# Tuning a minibinder against an HxlR family regulator

The target was an HxlR family DNA-binding transcriptional regulator from Chitinophaga arvensicola.

Target sequence: MITESLPDNEACAGSLKNMLDALSVINGKWKLALILCLVQSSKRFNEIQQEIPGISSRILAKELKDLELNDFIKRHVYPTTPVSIVYEATAYSRTLKNVIGELSTWGGQHREKIKASMRKQS

Starting binder: GLSREEKEAFVFNIESGFVLALLLQADADDPDSPDGPGDPDFRALLGFSQRMYARGMRVAARTNDPDVARFMRENRDAIERYEEIVRRLS

Folding the sequences together gives this model.
Amino acid sequence: MITESLPDNEACAGSLKNMLDALSVINGKWKLALILCLVQSSKRFNEIQQEIPGISSRILAKELKDLELNDFIKRHVYPTTPVSIVYEATAYSRTLKNVIGELSTWGGQHREKIKASMRKQS
Amino acid sequence: GLSREEKEAFVFNIESGFVLALLLQADADDPDSPDGPGDPDFRALLGFSQRMYARGMRVAARTNDPDVARFMRENRDAIERYEEIVRRLS
């Protein structure tokens, strides 16, 4: 039984690339906020502005285009009268939900570990 | 009680609000950052953080679901920290 492969440079390189992609989203605070907003529900442009009052139309359009190009969201065009455009978080973006959860879990464990080691310093 | 989907949304709202607040606190604590509490973009993002968090807290206030109650107990310190961060940044 082989549970783990030691010589797996490709898997390791892929993990680092995934981490860099995640950090690029987090470093762009608007990108993170928009992904979180759309993970809640699919929304039209003005509905996103209602959720994040203060974001300009120019910034929102630019950030949505960047997110679409990187497969974090999809833009849907529905054949209504007039045509309606709806933005949706992709399955790829929904994996960020799990990352947030894991970071929250790890951070709590780290804090409890630090609190325990500091308890002797009253 | 709450459905699995409702519980997942509850956790997502609380955690997402928290992550955004932590990022904003890091900017506010950096004396070299141009993105401090007076920045309109900072204010908008803090508002969104609070909006998500409030959605989760309203769910917690309206249910006696044991999974939600356990989440609130296990994360009491984090919840207190979030509220302190928002108070300082407001």
């Amino acid at each position: 039984m082989i549970t783990e492969s030691l010589p797996d440079n490709e898997a390791c390189a892929g993990s680092l690339k995934n981490m860099l992609d995640a950090l690029s989203v987090i470093n762009g605070k608007w990108k993170l906020a928009l992904i979180l907003c759309l993970v809640q529900s699919s929304k039209r442009f003005n509905e996103i502005q209602q959720e994040i009052p203060g974001i300009s139309s120019r910034i929102l359009a630019k950030e949505l285009k960047d997110l679409e190009l990187n497969d974090f969201i999809k833009r849907h065009v529905y054949p209504t009268t007039p045509v309606s455009i709806v933005y949706e978080a992709t399955a790829y973006s929904r994996t960020l939900k799990n990352v947030i959860g894991e970071l929250s879990t790890w951070g709590g464990q780290h804090r409890e570990k630090i609190k325990a080691s500091m308890r002797k310093q009253s | 009680g709450l459905s699995r989907e409702e519980k997942e949304a509850f956790v997502f709202n609380i955690e997402s609000g928290f992550v955004l607040a932590l990022l904003l606190q890091a900017d506010a604590d950096d004396p070299d950052s141009p993105d401090g509490p007076g920045d309109p973009d900072f204010r908008a993002l803090l508002g969104f953080s609070q909006r998500m968090y409030a959605r989760g807290m309203r769910v917690a206030a309206r249910t006696n679901d044991p999974d939600v109650a356990r989440f609130m107990r296990e994360n009491r310190d984090a919840i207190e920290r979030y509220e302190e961060i928002v108070r300082r940044l407001s």

All structures and binding changes here were predicted computationally, and none was confirmed by measurement.

## The face around target Leu36

The first step changed binder phenylalanine 12 to leucine and methionine 52 to glutamate. In simulations, this variant was predicted to bind less favorably than the incumbent, the best design so far. Phe12 in helix 1 had rested against target Leu36, Val39 and Lys97, and Met52 in helix 2 against target Leu36 and Gln40. No reliable pose emerged, but less bulk and a new charge probably suited this greasy patch poorly.

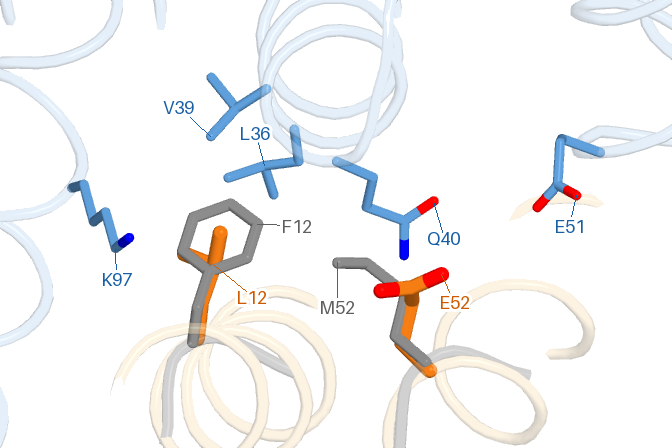
Phenylalanine 12 to leucine and methionine 52 to glutamate on the earlier pose, old side chains gray and new orange, with target Leu36 and Gln40 in blue. Each close-up shows one of several predicted models, with close polar atoms joined by dashes; the description keeps to bonds found in a majority of the models.

Carrying leucine 23 to glutamine, phenylalanine 48 to leucine and aspartate 77 to leucine, the binder was predicted to bind worse. Leu23 had touched target Ile26, Phe48 had spanned target Ala33, Cys37, Glu51 and Ile52, and Asp77 had paired with target Lys115. With every helix altered and the pose uncertain, no single cause stood out.

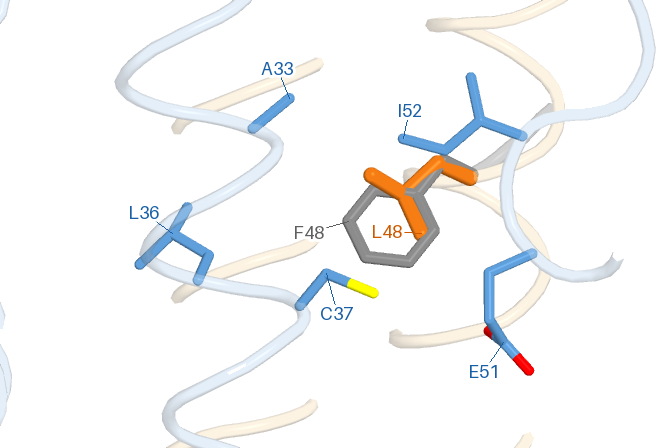
Phenylalanine 48 to leucine, with target Ala33, Cys37 and Ile52.

Next came phenylalanine 12 to asparagine, asparagine 13 to leucine and aspartate 77 to threonine, which tended to worsen modelled binding. The variant's placement was unclear, but asparagine offers little nonpolar surface, and leucine cannot reproduce Asn13's hydrogen bond to target Gln40.

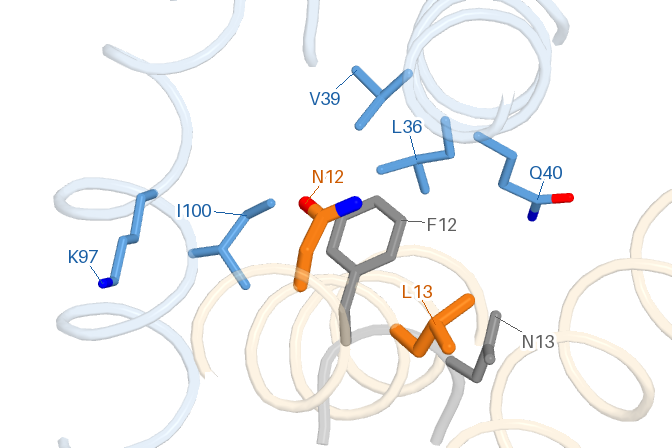
Phenylalanine 12 to asparagine and asparagine 13 to leucine, near target Leu36 and Gln40.

Phenylalanine 12 to aspartate with arginine 81 to tyrosine pushed predicted binding downward. Again there was no dependable pose. Arg81 in helix 3 had lacked a steady partner, so replacing Phe12's ring with a charge was the likelier cause.

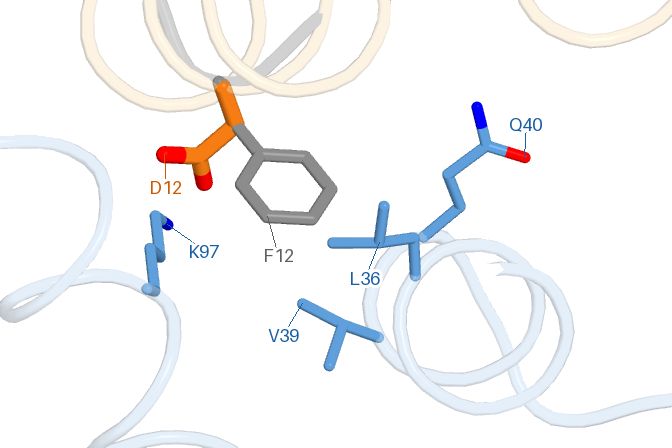
Phenylalanine 12 to aspartate on the earlier pose, near target Leu36 and Val39.

## Helix 2 and target Trp30

In the calculations, alanine 44 to leucine with arginine 81 to glutamine appeared to boost predicted binding, giving a new incumbent. Leu44 met target Trp30 and Gly54 as alanine had, perhaps covering them more fully. Gln81 found no steady partner, while binder Arg55 gained packing against target Gln40. Neither mutation was tested alone.

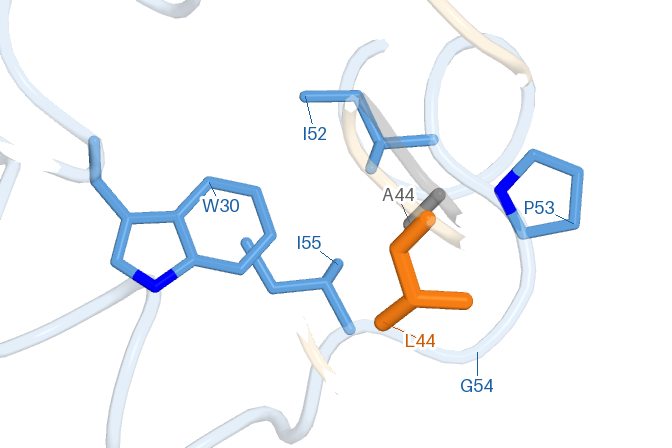
Alanine 44 to leucine, beside target Trp30 and Gly54.

As a result of asparagine 13 to glycine, aspartate 41 to glutamine and leucine 45 to glutamate, much predicted affinity was lost. Asp41 and Leu45 had both leaned on target Trp30, and Leu45 also on target Lys29. The pose was unresolved, but burying glutamate was plausibly costly, and glycine offered target Gln40 no side chain.

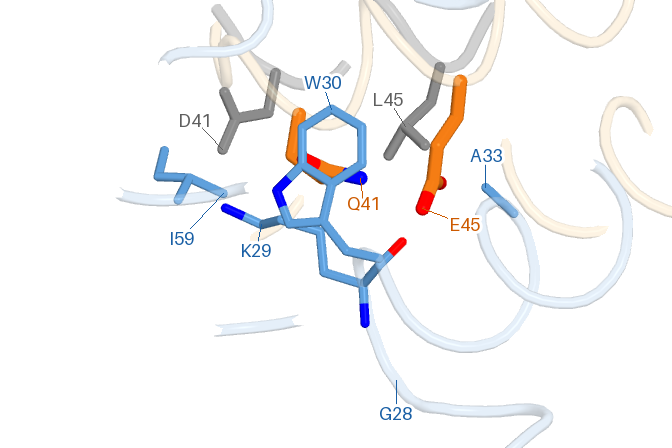
Leucine 45 to glutamate and aspartate 41 to glutamine on the earlier pose, near target Lys29 and Trp30.

## Around target Ser104

In simulations, the variant with glutamate 15 to glutamine and alanine 78 to methionine was predicted to bind far more favorably, and it became the incumbent. In helix 1, residue 15 shifted from target Ile100 to Ser104, and Val19 gained target Leu103. Met78 in helix 3, replacing an unengaged alanine, only grazed target Ser104. Removing a charge beside nonpolar residues may have let helix 1 settle, though the step did not separate the mutations.

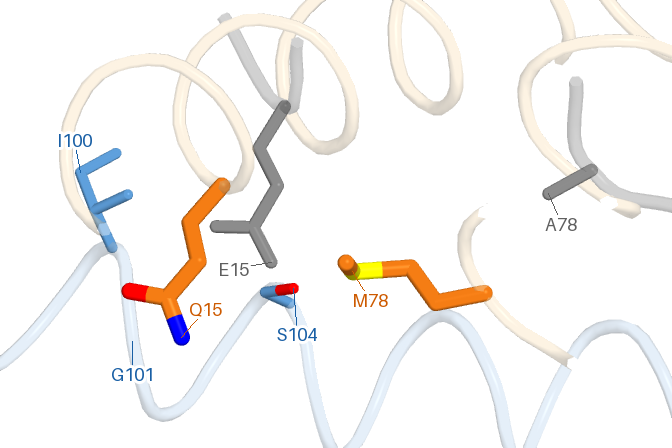
Glutamate 15 to glutamine and alanine 78 to methionine, near target Ile100 and Ser104.

## The charges at target Lys29 and Glu51

Carrying aspartate 39 to tyrosine and arginine 51 to asparagine, the binder was predicted to bind far worse. Loop residue 39 lost its salt bridge to target Lys29. In helix 2, Asn51 kept a hydrogen bond to the backbone of target Glu51 but lost arginine's packing and salt bridge there, suggesting that the charge pairs mattered.

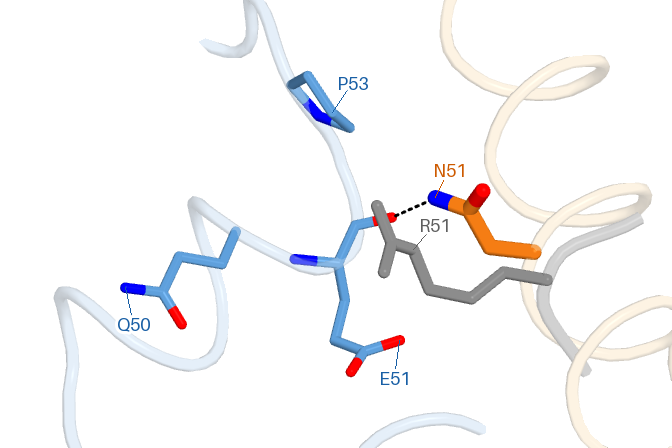
Arginine 51 to asparagine, beside target Gln50 and Glu51.

Then came serine 16 to alanine with methionine 52 to arginine, which sharply worsened modelled binding. Ala16 still touched target Leu36, but Arg52 left it for polar bonds to target Gln40 and Glu51. Binder Leu20, Arg51 and Arg55 also lost packing. The new bonds apparently could not repay the looser fit.

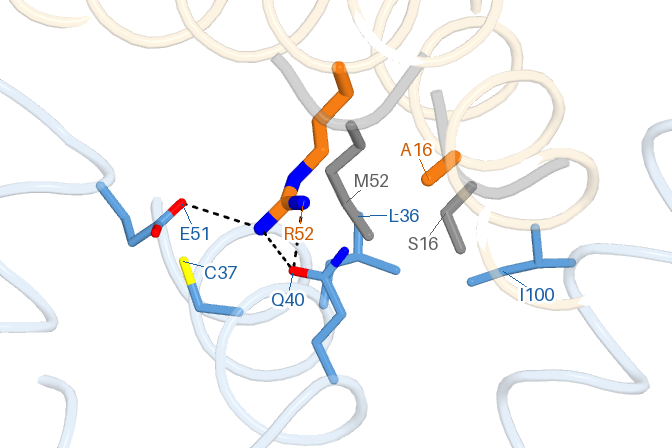
Methionine 52 to arginine and serine 16 to alanine, near target Leu36, Gln40 and Glu51.

Leucine 22 to tyrosine, aspartate 35 to arginine and methionine 52 to aspartate pushed computed binding far downward. No trustworthy pose emerged, leaving several suspects. Tyrosine may have crowded target Gly107, where Leu22 had fitted; loop residue 35 now carried the same charge as its former partner, target Lys29; and an acid replaced the methionine against target Leu36.

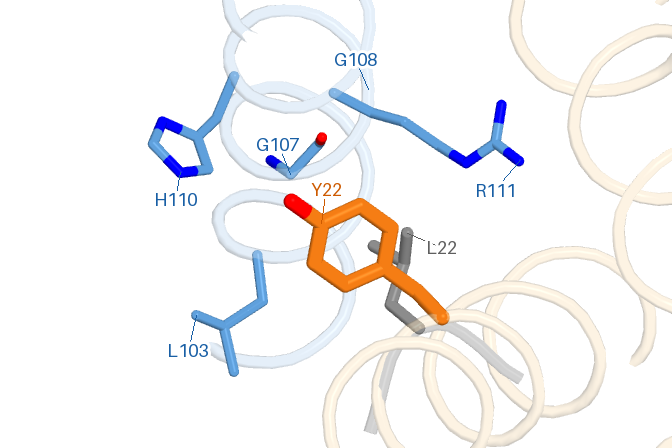
Leucine 22 to tyrosine on the earlier pose, near target Gly107 and Arg111.

## Target Ser104 to Arg111, and the Trp30 edge

In the calculations, phenylalanine 18 to tyrosine with isoleucine 85 to alanine appeared roughly neutral, so the incumbent stayed. Tyr18 in helix 1 kept target Ser104 but lost Gly108, and Ala85 in helix 3 no longer reached target Arg111. Those losses seemed tolerable.

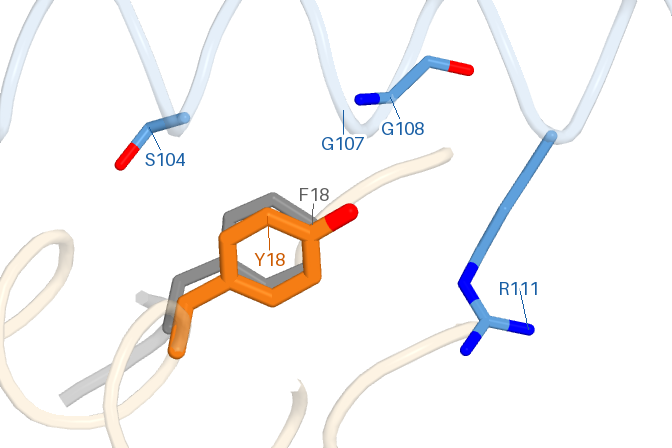
Phenylalanine 18 to tyrosine, near target Ser104 and Gly108.

As a result of glycine 17 to alanine, glutamine 25 to glutamate and leucine 44 to threonine, predicted affinity was gained, and all three were carried forward. Glu25 in helix 1 traded a hydrogen bond with target Arg111 for a salt bridge and packing, and binder Gln81 gained a hydrogen bond to that arginine. Thr44 kept target Trp30 and Gly54 and added Ile52. Ala17 made no lasting contact but may have steadied its helix. Together these apparently outweighed several losses, including binder Asp39's salt bridge.

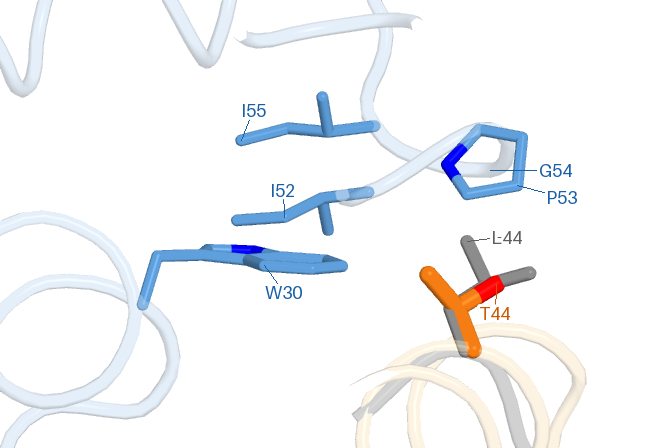
Leucine 44 to threonine, beside target Trp30, Ile52 and Gly54.

In simulations, the variant with glutamine 15 to tryptophan, phenylalanine 18 to threonine and arginine 55 to asparagine was predicted to bind far less favorably. Trp15 added target Gly101, but Thr18 scarcely reached target Ser104, and Asn55 lost the salt bridge to target Glu51. Binder Leu20 moved from target Leu32 and Leu36 to Lys29, suggesting that helix 1 had slipped.

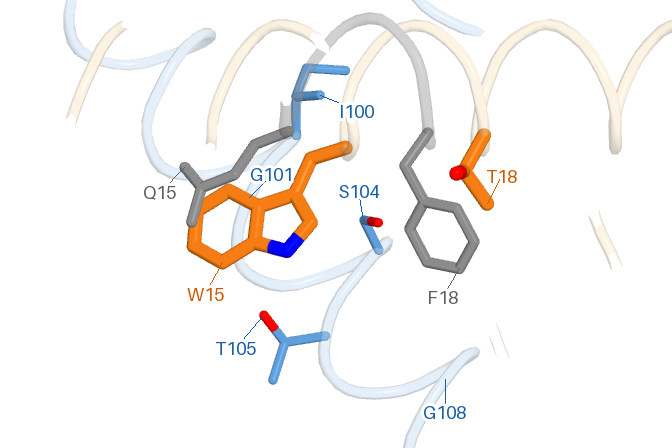
Glutamine 15 to tryptophan and phenylalanine 18 to threonine, near target Gly101 and Ser104.

Carrying arginine 4 to glutamate and glutamine 81 to phenylalanine, the binder was expected to bind worse. Residue 4 in helix 1 had no steady contact either way. Gln81 had hydrogen-bonded to target Arg111 and the backbone of target Gly108, whereas Phe81 merely lay against Arg111. Losing those bonds probably hurt.

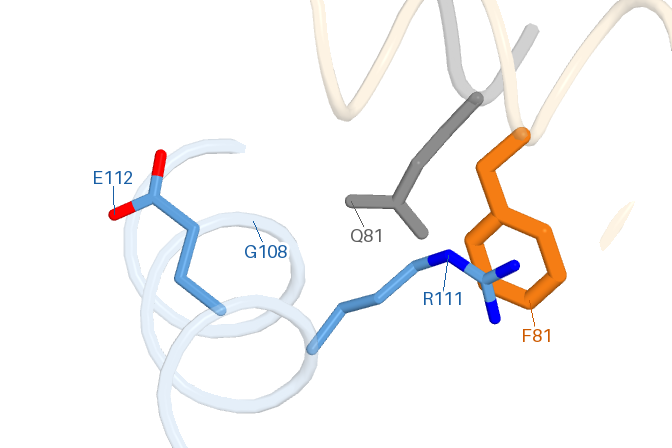
Glutamine 81 to phenylalanine, near target Gly108, Arg111 and Glu112.

Phenylalanine 18 to tyrosine, glutamate 25 to lysine and glutamine 81 to tyrosine pushed predicted binding steeply downward. Tyr18 had been tolerated in an earlier combination, which pointed toward the others. Lys25 lost target Arg111, as expected of like charges, and Tyr81 touched it without glutamine's hydrogen bonds.

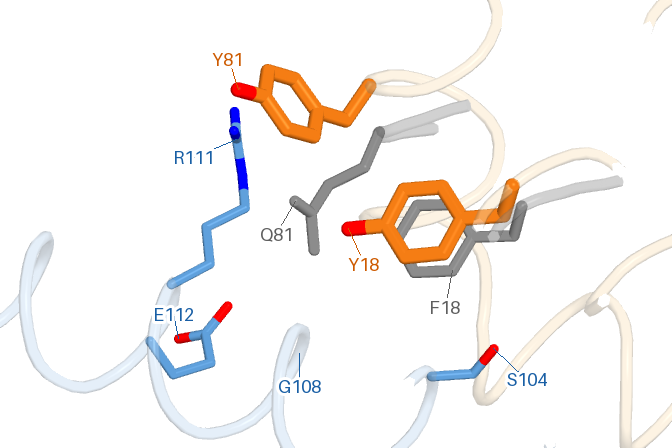
Glutamine 81 to tyrosine and phenylalanine 18 to tyrosine, near target Ser104 and Arg111.

In the calculations, glutamine 15 to arginine with glutamate 25 to glutamine appeared to compromise predicted binding. Arg15 kept target Ser104 and added Gly101, while Gln25 only brushed target Arg111. The missing salt bridge was a plausible cause, although a charge at binder position 15 may also have contributed.

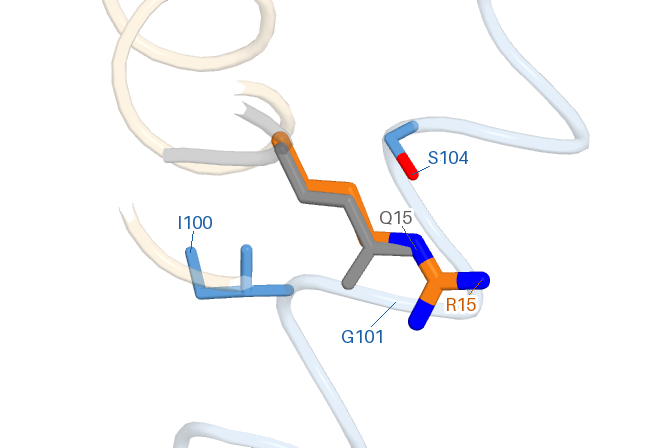
Glutamine 15 to arginine, near target Gly101 and Ser104.

## What the target wants

The best design was predicted to bind far better than the start. Its net mutations were glutamate 15 to glutamine, glycine 17 to alanine, glutamine 25 to glutamate, alanine 44 to threonine, alanine 78 to methionine and arginine 81 to glutamine.

Final binder: GLSREEKEAFVFNIQSAFVLALLLEADADDPDSPDGPGDPDFRTLLGFSQRMYARGMRVAARTNDPDVARFMRENRDMIEQYEEIVRRLS

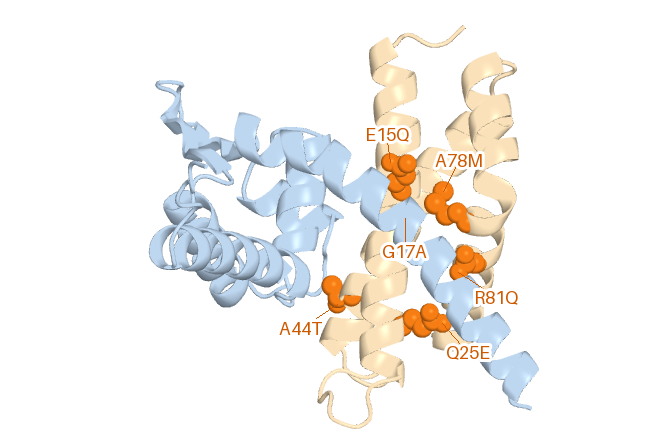
The final complex, target pale blue and binder pale orange, with side chains that differ from the start as orange spheres.

The predictions favored a nonpolar center: binder Phe12, Leu20 and Met52 around target Leu36, binder Phe48 over target Ala33 and Ile52, and binder Leu45 against target Trp30. Leucine and threonine both served at binder position 44. Facing target Ser104, the predictions favored neutral Gln15 and an aromatic residue 18 on the binder.

Around that center, they favored complementary polar groups: binder Glu25 and Gln81 at target Arg111, binder Arg51 and Arg55 near target Glu51, binder Asn13 at target Gln40, and loop aspartates near target Lys29.

Variants fared worse in the models when they shrank binder Phe12 or Phe48, charged position 45 or 52, reversed the charge at 25 or 35, or put a ring at 81. Because every step combined mutations, each of these preferences remains an inference.